Reshaping a nanobody interface against an NADH:ubiquinone oxidoreductase 30kDa subunit domain

The target was an NADH:ubiquinone oxidoreductase 30kDa subunit domain-containing protein from Eubacteriales, possibly just one domain of it: MAEIINPADVLIDIDVTELLPKVMEFKTNGYRISQACAAYINEKYELSYSFTDLNTYEFITLRVVIDVDTEVPSISEIIPAAVFYENEMKELFGVKIKMINLDYDNKLYRINAKAPLGPKEGN

The starting binder was a nanobody of 116 residues: QVQLQESGGGLVQPGGSLRLSCAASGDISTIKRMGWYRQSPGKQRELVATIFKNGGPSHVYSVKGRFTISRENAKNAWYLQMNSLKPEDTGVYYCHAFQLGRLQSWGQGTQVTVSS

A model of the two together, with the target as the first chain:
Amino acid sequence: MAEIINPADVLIDIDVTELLPKVMEFKTNGYRISQACAAYINEKYELSYSFTDLNTYEFITLRVVIDVDTEVPSISEIIPAAVFYENEMKELFGVKIKMINLDYDNKLYRINAKAPLGPKEGN
Amino acid sequence: QVQLQESGGGLVQPGGSLRLSCAASGDISTIKRMGWYRQSPGKQRELVATIFKNGGPSHVYSVKGRFTISRENAKNAWYLQMNSLKPEDTGVYYCHAFQLGRLQSWGQGTQVTVSS
């Protein structure tokens, strides 16, 4: 009888210039975005874009590690649903996302402080 | 039904190179994505590299820049070029196919040993 072997969750590190091509590749292969988030770690942003294959239920995360001042292209033209995750990254962490298709200009959450979970700025 | 056969494993010194091959047969039109996984003694099987049928390669951090997954469509074959091998790369390497219809296929594995 064949053993059932579940692959471990997959984390793939990519450069920011690979983000759009990789996201397009995942979309065209039937993956859905299930989460995108930012973390501020070691004076850098770690951006995670997590995808699920509807047929296999495989869970794959693309991770991009960037300096806090690095501009990141929006994936929302490829995957419109991502706009909500990306606006959260902008509004809560201060990630510089250049949105090609839709930009809420940091208004999704209507919070009093800019980037409350991002790096602290002077004054 | 896809059958996968790995080859190319062996013993190599640190810094050396190996090329693993995976030949696919059977219902190969159902393959959506291929991967190379490895399992070190006492550890869980982990992804090393993956490539979509119609896409480019992706590699995990620990092997990026040293390993390259590639595809030769005319031969229904996939490869893992492994350069700058380290003792940590020792393990059994498996070829894996994700198929339409929630099917998965595994090869039997090929041993890679990196030791001085």

Numbering runs sequentially along each chain, not by an antibody scheme. All structures and outcomes here were computed, so statements about binding reflect predicted interface quality, untested by experiment.

The site on the target combined a helical face carrying E18, K22, E25, F26 and N29, strand residues including V10, I12, D13, D53 and E58, and loop residues including P7, Y31, N55 and T56. In the starting model, the binder's CDR1 formed salt bridges, K32 to target D53 and R33 to target E58. CDR2 lay along the helix, and CDR3 reached the target's loops. The framework took part too, with binder Y37, L47, Y61 and K64 meeting target P7, V10, D13 and E18, respectively. Each candidate was made from the best design so far, the current lead.

1. The first candidate swapped G to F at position 56, in CDR2, and F to L at position 98, in CDR3. Predicted binding was reduced. Binder G56 had hydrogen-bonded through its backbone to target E25, and F98 had rested against target P7, T56 and E58. The candidate could not be placed reliably, so there were no new contacts to explain the loss. The starting design remained the current lead.

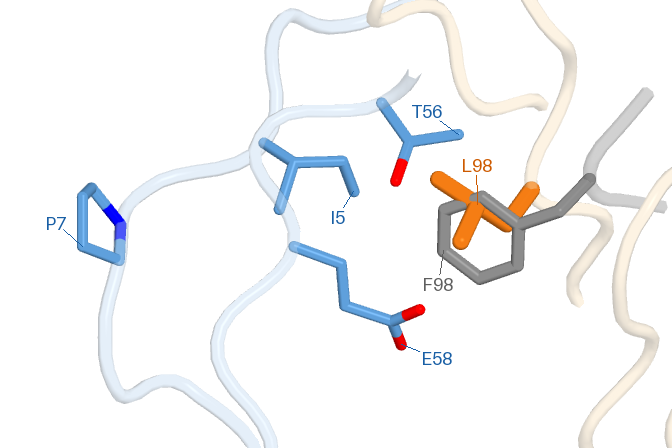
F to L at binder position 98, with the old side chain gray, the new one orange, and target I5, P7, T56 and E58 blue. Only one of the repeated predictions is pictured each time, with dashes for its possible hydrogen bonds; the text goes by what most predictions agree on, which may be fewer bonds.

2. Within CDR3, F to L at position 98 was paired with R to G at position 102. The modelled interface improved. The smaller L98 gave up target P7 but held T56 and E58. Binder R102 had leaned on target N55 and Y57 and bonded to the N55 backbone, whereas glycine only grazed that loop. Binder G101 gained a backbone-to-backbone hydrogen bond with target N55, while L47 lost target V10. Less bulk may have let the loops fit together better, though neither swap was isolated. Both were carried forward.

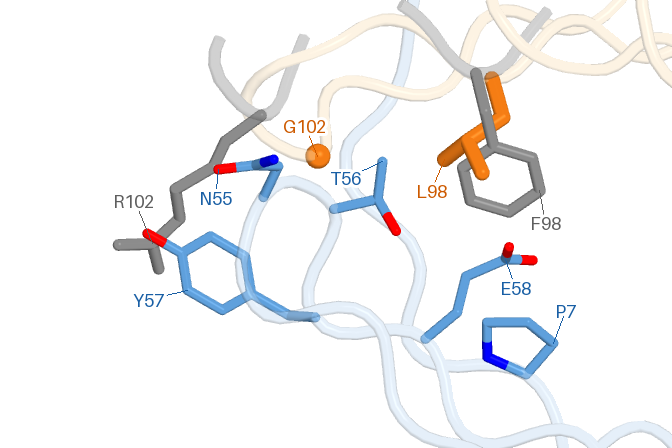
R to G at position 102 and F to L at position 98, with target P7, N55, T56, Y57 and E58.

3. Next came G to H at position 102, and the modelled interface deteriorated. Histidine settled against target N55, which glycine had only brushed, and binder G56 gained a backbone hydrogen bond to target K22. Those added contacts did not explain the decline; perhaps this loop benefited from glycine's flexibility. Glycine stayed.

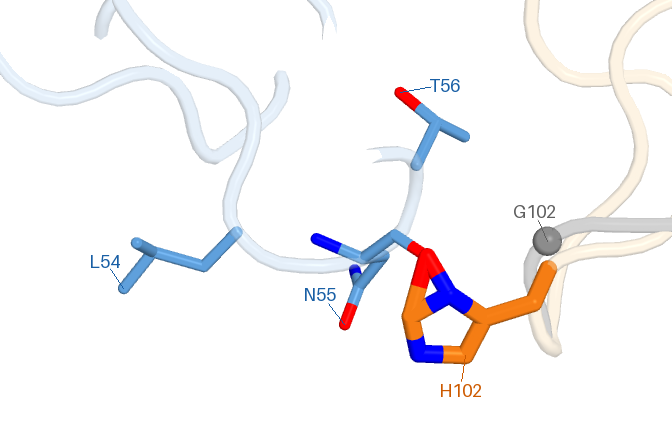
G to H at position 102 near target L54, N55 and T56, with the old binder laid onto the new pose.

4. With H to E at position 59, in CDR2, predicted binding was essentially unchanged. Histidine had skimmed target I12 and D13, and glutamate made no lasting contact, suggesting that this position contributed little to the interface. The swap was not kept.

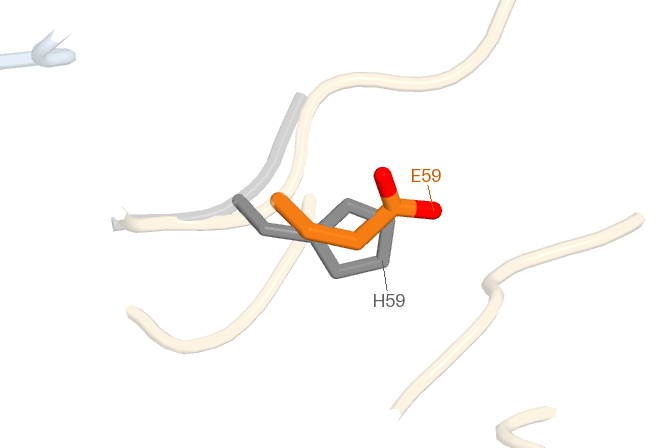
H to E at position 59, with no target residue close enough to be drawn.

5. This candidate swapped L to N at position 100 and Q to N at position 104, both in CDR3. Predicted binding was improved. Position 100 stayed at the fringe of target N55 and T56. Binder Q104 had hardly reached target I5 and P7, but the shorter asparagine sat against the P7 ring. Over in CDR2, N54 gained a backbone hydrogen bond to target N29. The closer fit at the proline may have helped, but the swaps were tested as a pair, and both entered the current lead.

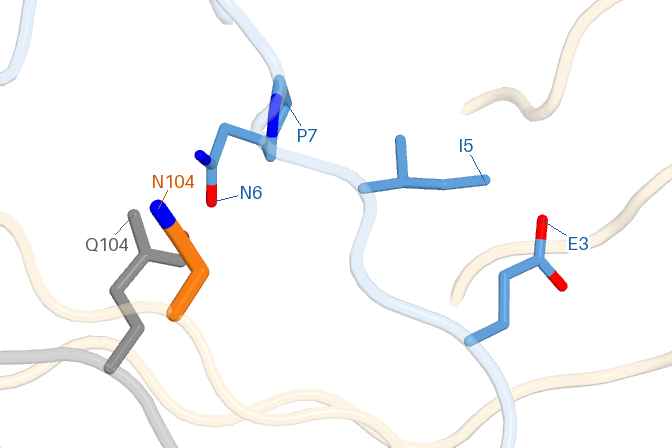
Q to N at position 104, with target E3, I5, N6 and P7.

6. G to F at position 56 was then tried alone, and predicted binding was reduced. The new ring lay against target K22 and E25, replacing glycine's backbone hydrogen bond to E25. Binder F52 also lost its contact with target E25, and N54 its backbone bond to target N29. In this version of CDR2, the ring apparently displaced more than it supplied. The current lead stood.

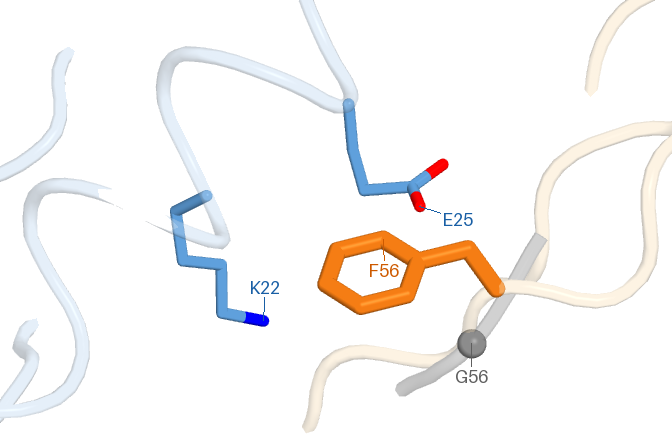
G to F at position 56, with target K22 and E25.

7. G to F at position 56 was combined with its CDR2 neighbour, P to T at position 57. The modelled interface deteriorated sharply. In the current lead, the backbones of these residues hydrogen-bonded to target E25 and K22, respectively; the candidate had no trustworthy placement. It fared worse than phenylalanine alone, so proline's rigidity may have been supporting the loop in this particular setting. Both swaps were dropped.

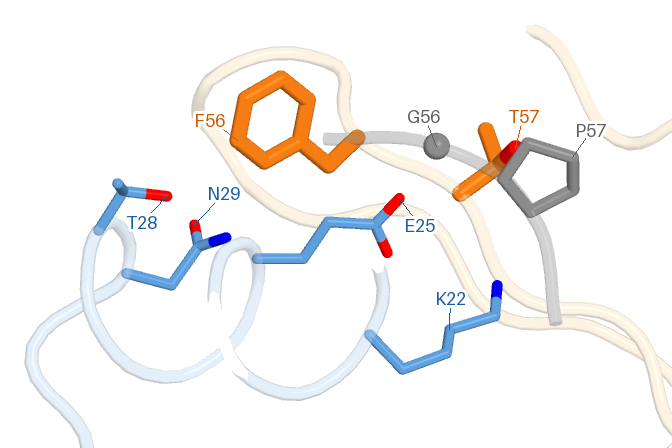
G to F at position 56 and P to T at position 57, with target K22, E25, T28 and N29.

8. The next swaps were K to Y at position 32, in CDR1, and P to D at position 57. Predicted binding was greatly reduced. Binder K32 had formed a salt bridge with target D53, bonded to the backbone of N29 and lain against Y31 and T56, while P57 had bonded to target K22. Tyrosine could not supply lysine's positive charge, a plausible cost, but paired swaps and an uncertain pose left the cause open. Neither was kept.

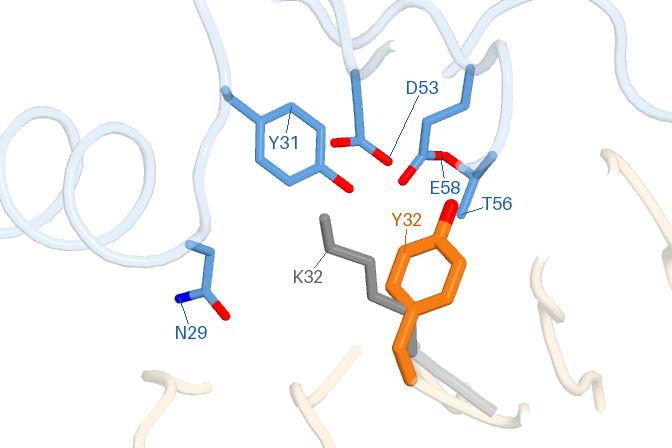
K to Y at position 32, laid onto the earlier design's pose, with target N29, Y31, D53, T56 and E58.

9. F to K at position 52, in CDR2, came with N to Y at position 100. The modelled interface deteriorated severely. Binder F52 had covered target E25, F26, N29 and Y31, whereas N100 was peripheral. No dependable pose emerged, so it is only an inference that a flexible, charged chain was a poor substitute for a ring on this partly aromatic patch. The candidate was set aside.

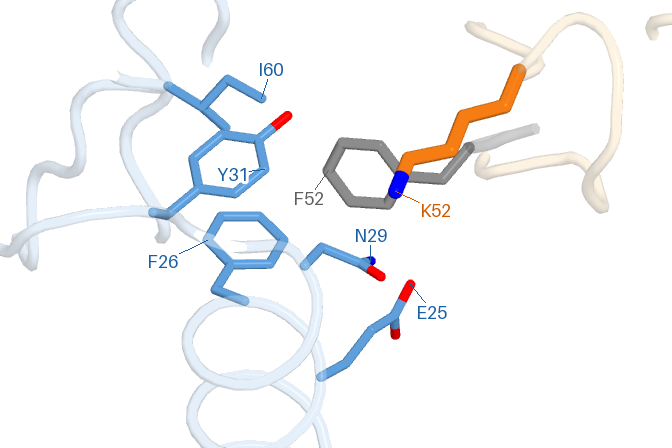
F to K at position 52, with target E25, F26, N29, Y31 and I60.

10. Four swaps came together: G to S at position 56, S to D at position 58, L to F at position 98 and N to Q at position 104. Predicted binding was reduced. Binder S56 made backbone hydrogen bonds to target K22 and E25, and D58 turned serine's hydrogen bond to target K22 into a salt bridge. In CDR3, however, F98 kept target T56 but lost E58, and Q104 came away from target P7. Those losses may have outweighed the new charge pair. None of the swaps went forward.

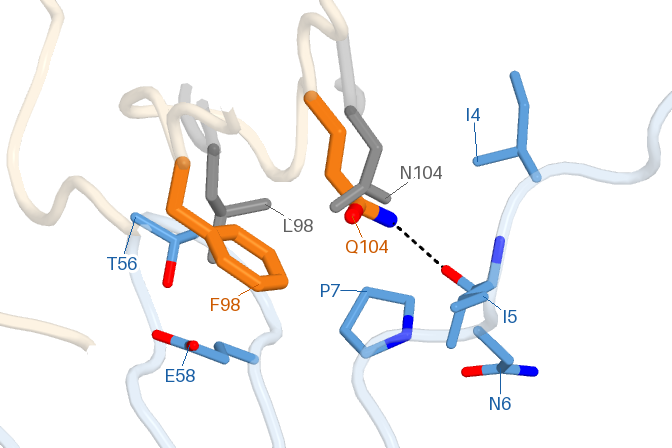
L to F at position 98 and N to Q at position 104, with target residues including P7, T56 and E58.

11. With G to F at position 56 and N to Q at position 104, the modelled interface deteriorated. Phenylalanine again traded a backbone bond for contact with target K22 and E25, and binder F52 again lost E25. Glutamine hydrogen-bonded to target N6 instead of resting on P7. Binder L47 regained target V10 and N54 bonded to target E25, but these gains evidently fell short, and the current lead was retained.

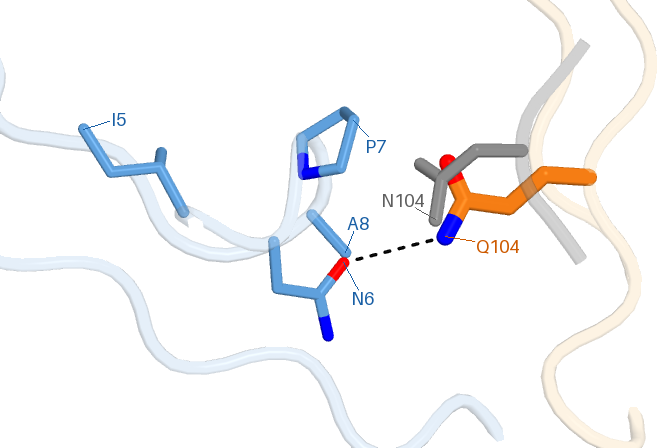
N to Q at position 104, with target I5, N6, P7 and A8.

12. This candidate carried P to Y at position 57 and, in CDR3, Q to A at position 99, N to E at position 100 and G to L at position 102. Predicted binding was far reduced. Positions 99 and 100 had made only glancing contact, but in the current lead the backbone of P57 bonded to target K22, and that of G102 to the backbone of target T56. Bulky replacements may have disturbed both loops, although the pose was too uncertain to tell. All four were discarded.

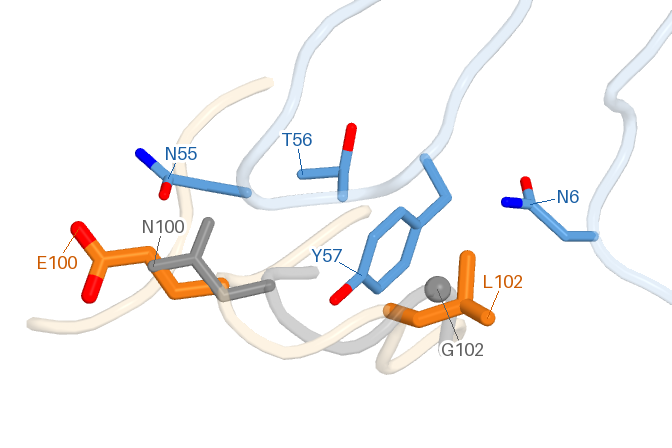
G to L at position 102 and N to E at position 100, with target N6, N55, T56 and Y57.

13. G to F at position 56 was paired with S to L at position 58. The modelled interface improved. In place of glycine's backbone bond, F56 lay across target K22, E25 and F26. Leucine kept serine's contact with target I12 and exchanged the hydrogen bond to K22 for packing against it. Binder L47 regained target V10, and N54 bonded to target N29 in a new way, no longer through its backbone. Binder F52 lost target E25, and P57 its bond to target K22. Since phenylalanine alone had hurt this same lead, leucine made the difference, perhaps by completing a nonpolar surface over the helix and the lysine's hydrocarbon stem. Leucine was never tested alone, and both swaps were kept.

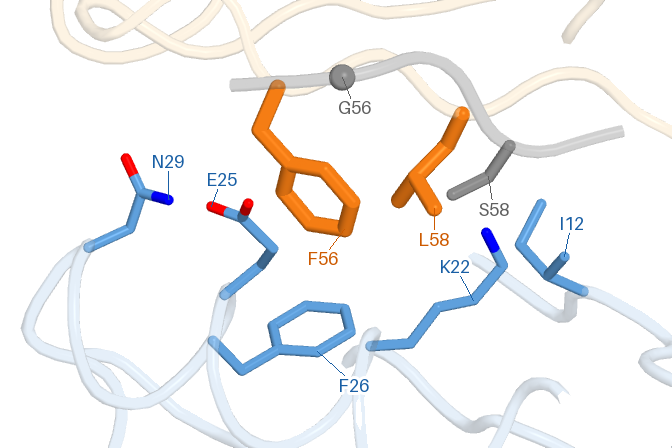
G to F at position 56 and S to L at position 58, with target I12, K22, E25, F26 and N29.

14. After a single CDR3 swap, G to N at position 101, predicted binding was improved. Locally this was hard to explain, because glycine's backbone bond with target N55 gave way to a faint contact. Farther off, binder K32 gained a hydrogen bond to target Y31 and a salt bridge with target E58, and N54 moved its hydrogen bond from target N29 to E25. The swap may have acted indirectly, by adjusting how the nanobody sat. This became the current lead.

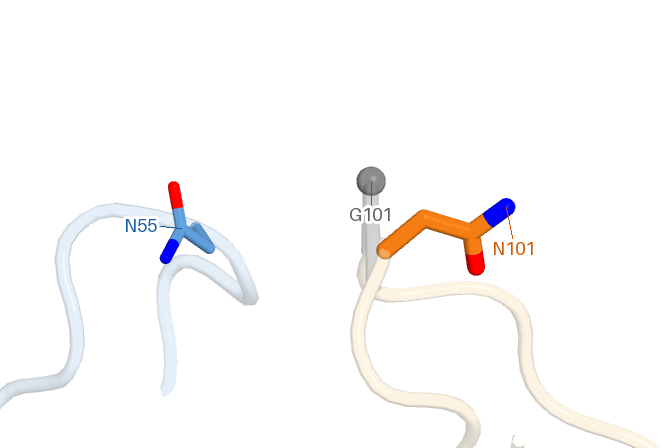
G to N at position 101, with target N55.

15. Swaps then touched all three CDRs: T to S at position 30, F to Y at position 52, P to T at position 57 and Q to L at position 99. The modelled interface improved. Tyrosine preserved the ring's contacts with target N29 and Y31 and added a hydrogen bond to Y31, although binder F56 lost target F26. Position 30 stayed clear of the target, and positions 57 and 99 still only grazed target K22 and T56, respectively. The tyrosine hydroxyl was a plausible contributor, but was not isolated. Threonine may have been tolerated because the backbone bond at position 57 had already gone. All four were carried forward.

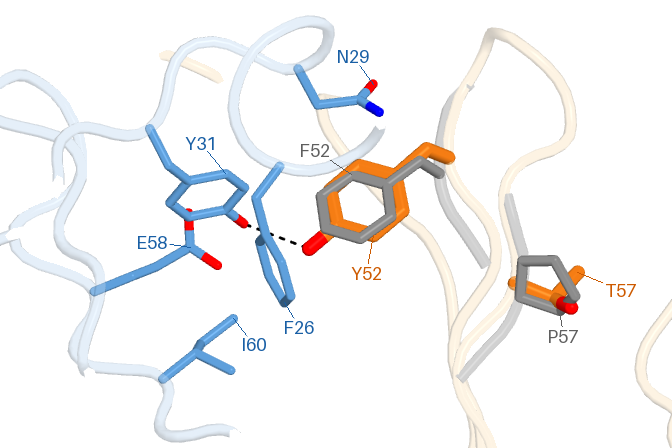
F to Y at position 52 and P to T at position 57, with target F26, N29, Y31, E58 and I60.

16. Another candidate swapped F to V at position 56, T to K at position 57, G to A at position 102 and N to W at position 104. Predicted binding was sharply reduced. Binder F56 had rested on target E25 and N104 on target P7, while the other two made marginal contact. Valine may have been too short, or tryptophan too large, but without a credible pose the effects could not be separated. The current lead held.

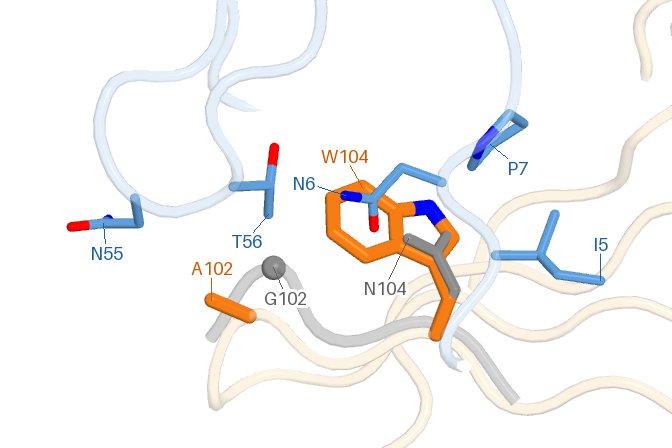
N to W at position 104 and G to A at position 102, laid onto the earlier design's pose, with target I5, N6, P7, N55 and T56.

17. With Y to L at position 52 alone, the modelled interface deteriorated. Leucine still reached target N29 and Y31, but had no hydroxyl to bond with Y31. Contact with target F26 passed from binder L58 to F56, and N54 gained a hydrogen bond to target N29. This suggested that the patch suited a ring with a polar tip better than a plain aliphatic chain. Tyrosine stayed.

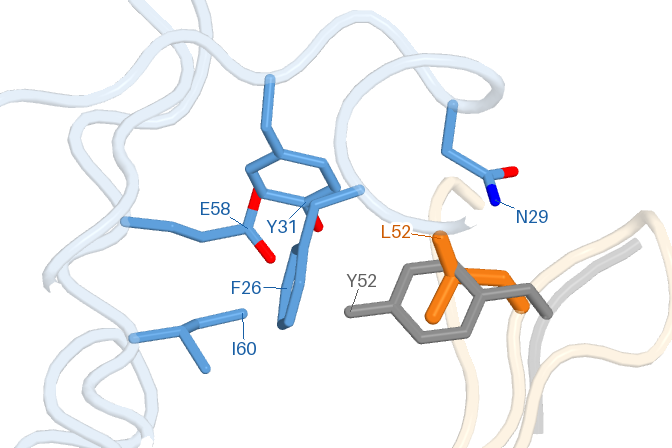
Y to L at position 52, with target F26, N29, Y31, E58 and I60.

18. R to A at position 33, in CDR1, was combined with L to F at position 58. Predicted binding was greatly reduced. Binder R33 had formed a salt bridge with target E58, and L58 had fitted against target K22 and F26. The candidate found no reliable placement. Losing the charge, crowding the helix, or both could have been responsible, and neither swap was kept.

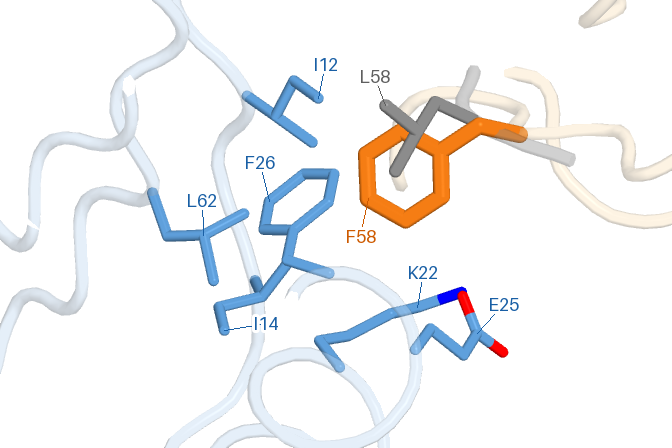
L to F at position 58, with target I12, I14, K22, E25, F26 and L62.

The best design overall was candidate 15, which accumulated the swaps of candidates 2, 5, 13, 14 and 15. Its modelled interface was confident and far improved over the start. Its sequence was: QVQLQESGGGLVQPGGSLRLSCAASGDISSIKRMGWYRQSPGKQRELVATIYKNGFTLHVYSVKGRFTISRENAKNAWYLQMNSLKPEDTGVYYCHALLNNGLNSWGQGTQVTVSS

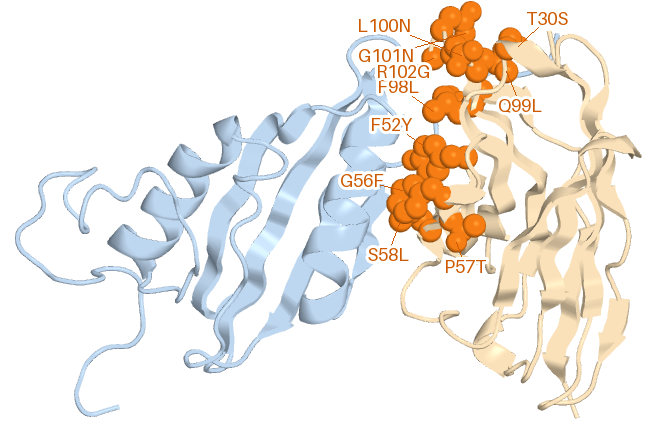
The final complex, with the target pale blue, the binder pale orange, and side chains that differ from the start as orange spheres.

So what did this target want from a binder? The predictions favored positive charges at binder positions 32 and 33, facing target D53 and E58. Along the helix they favored tyrosine at position 52 against target N29 and Y31, with N54 bonding to target E25, and phenylalanine at 56 provided that leucine accompanied it at 58. In CDR3 the favored combination had leucine at 98 against target T56 and E58, asparagine at 101, glycine at 102, and a compact asparagine at 104 against target P7. Framework Y37, L47, Y61, K64 and W106 completed the modelled interface, though none was varied.

The predictions argued against leucine at binder position 52, histidine at 102, and phenylalanine at 56 without its partner. Less certainly, because those swaps came in groups, they also argued against removing either CDR1 charge, placing lysine at 52, or enlarging 104. Extra contacts alone were a poor guide, since several candidates gained a hydrogen bond or a salt bridge while their predicted binding was reduced.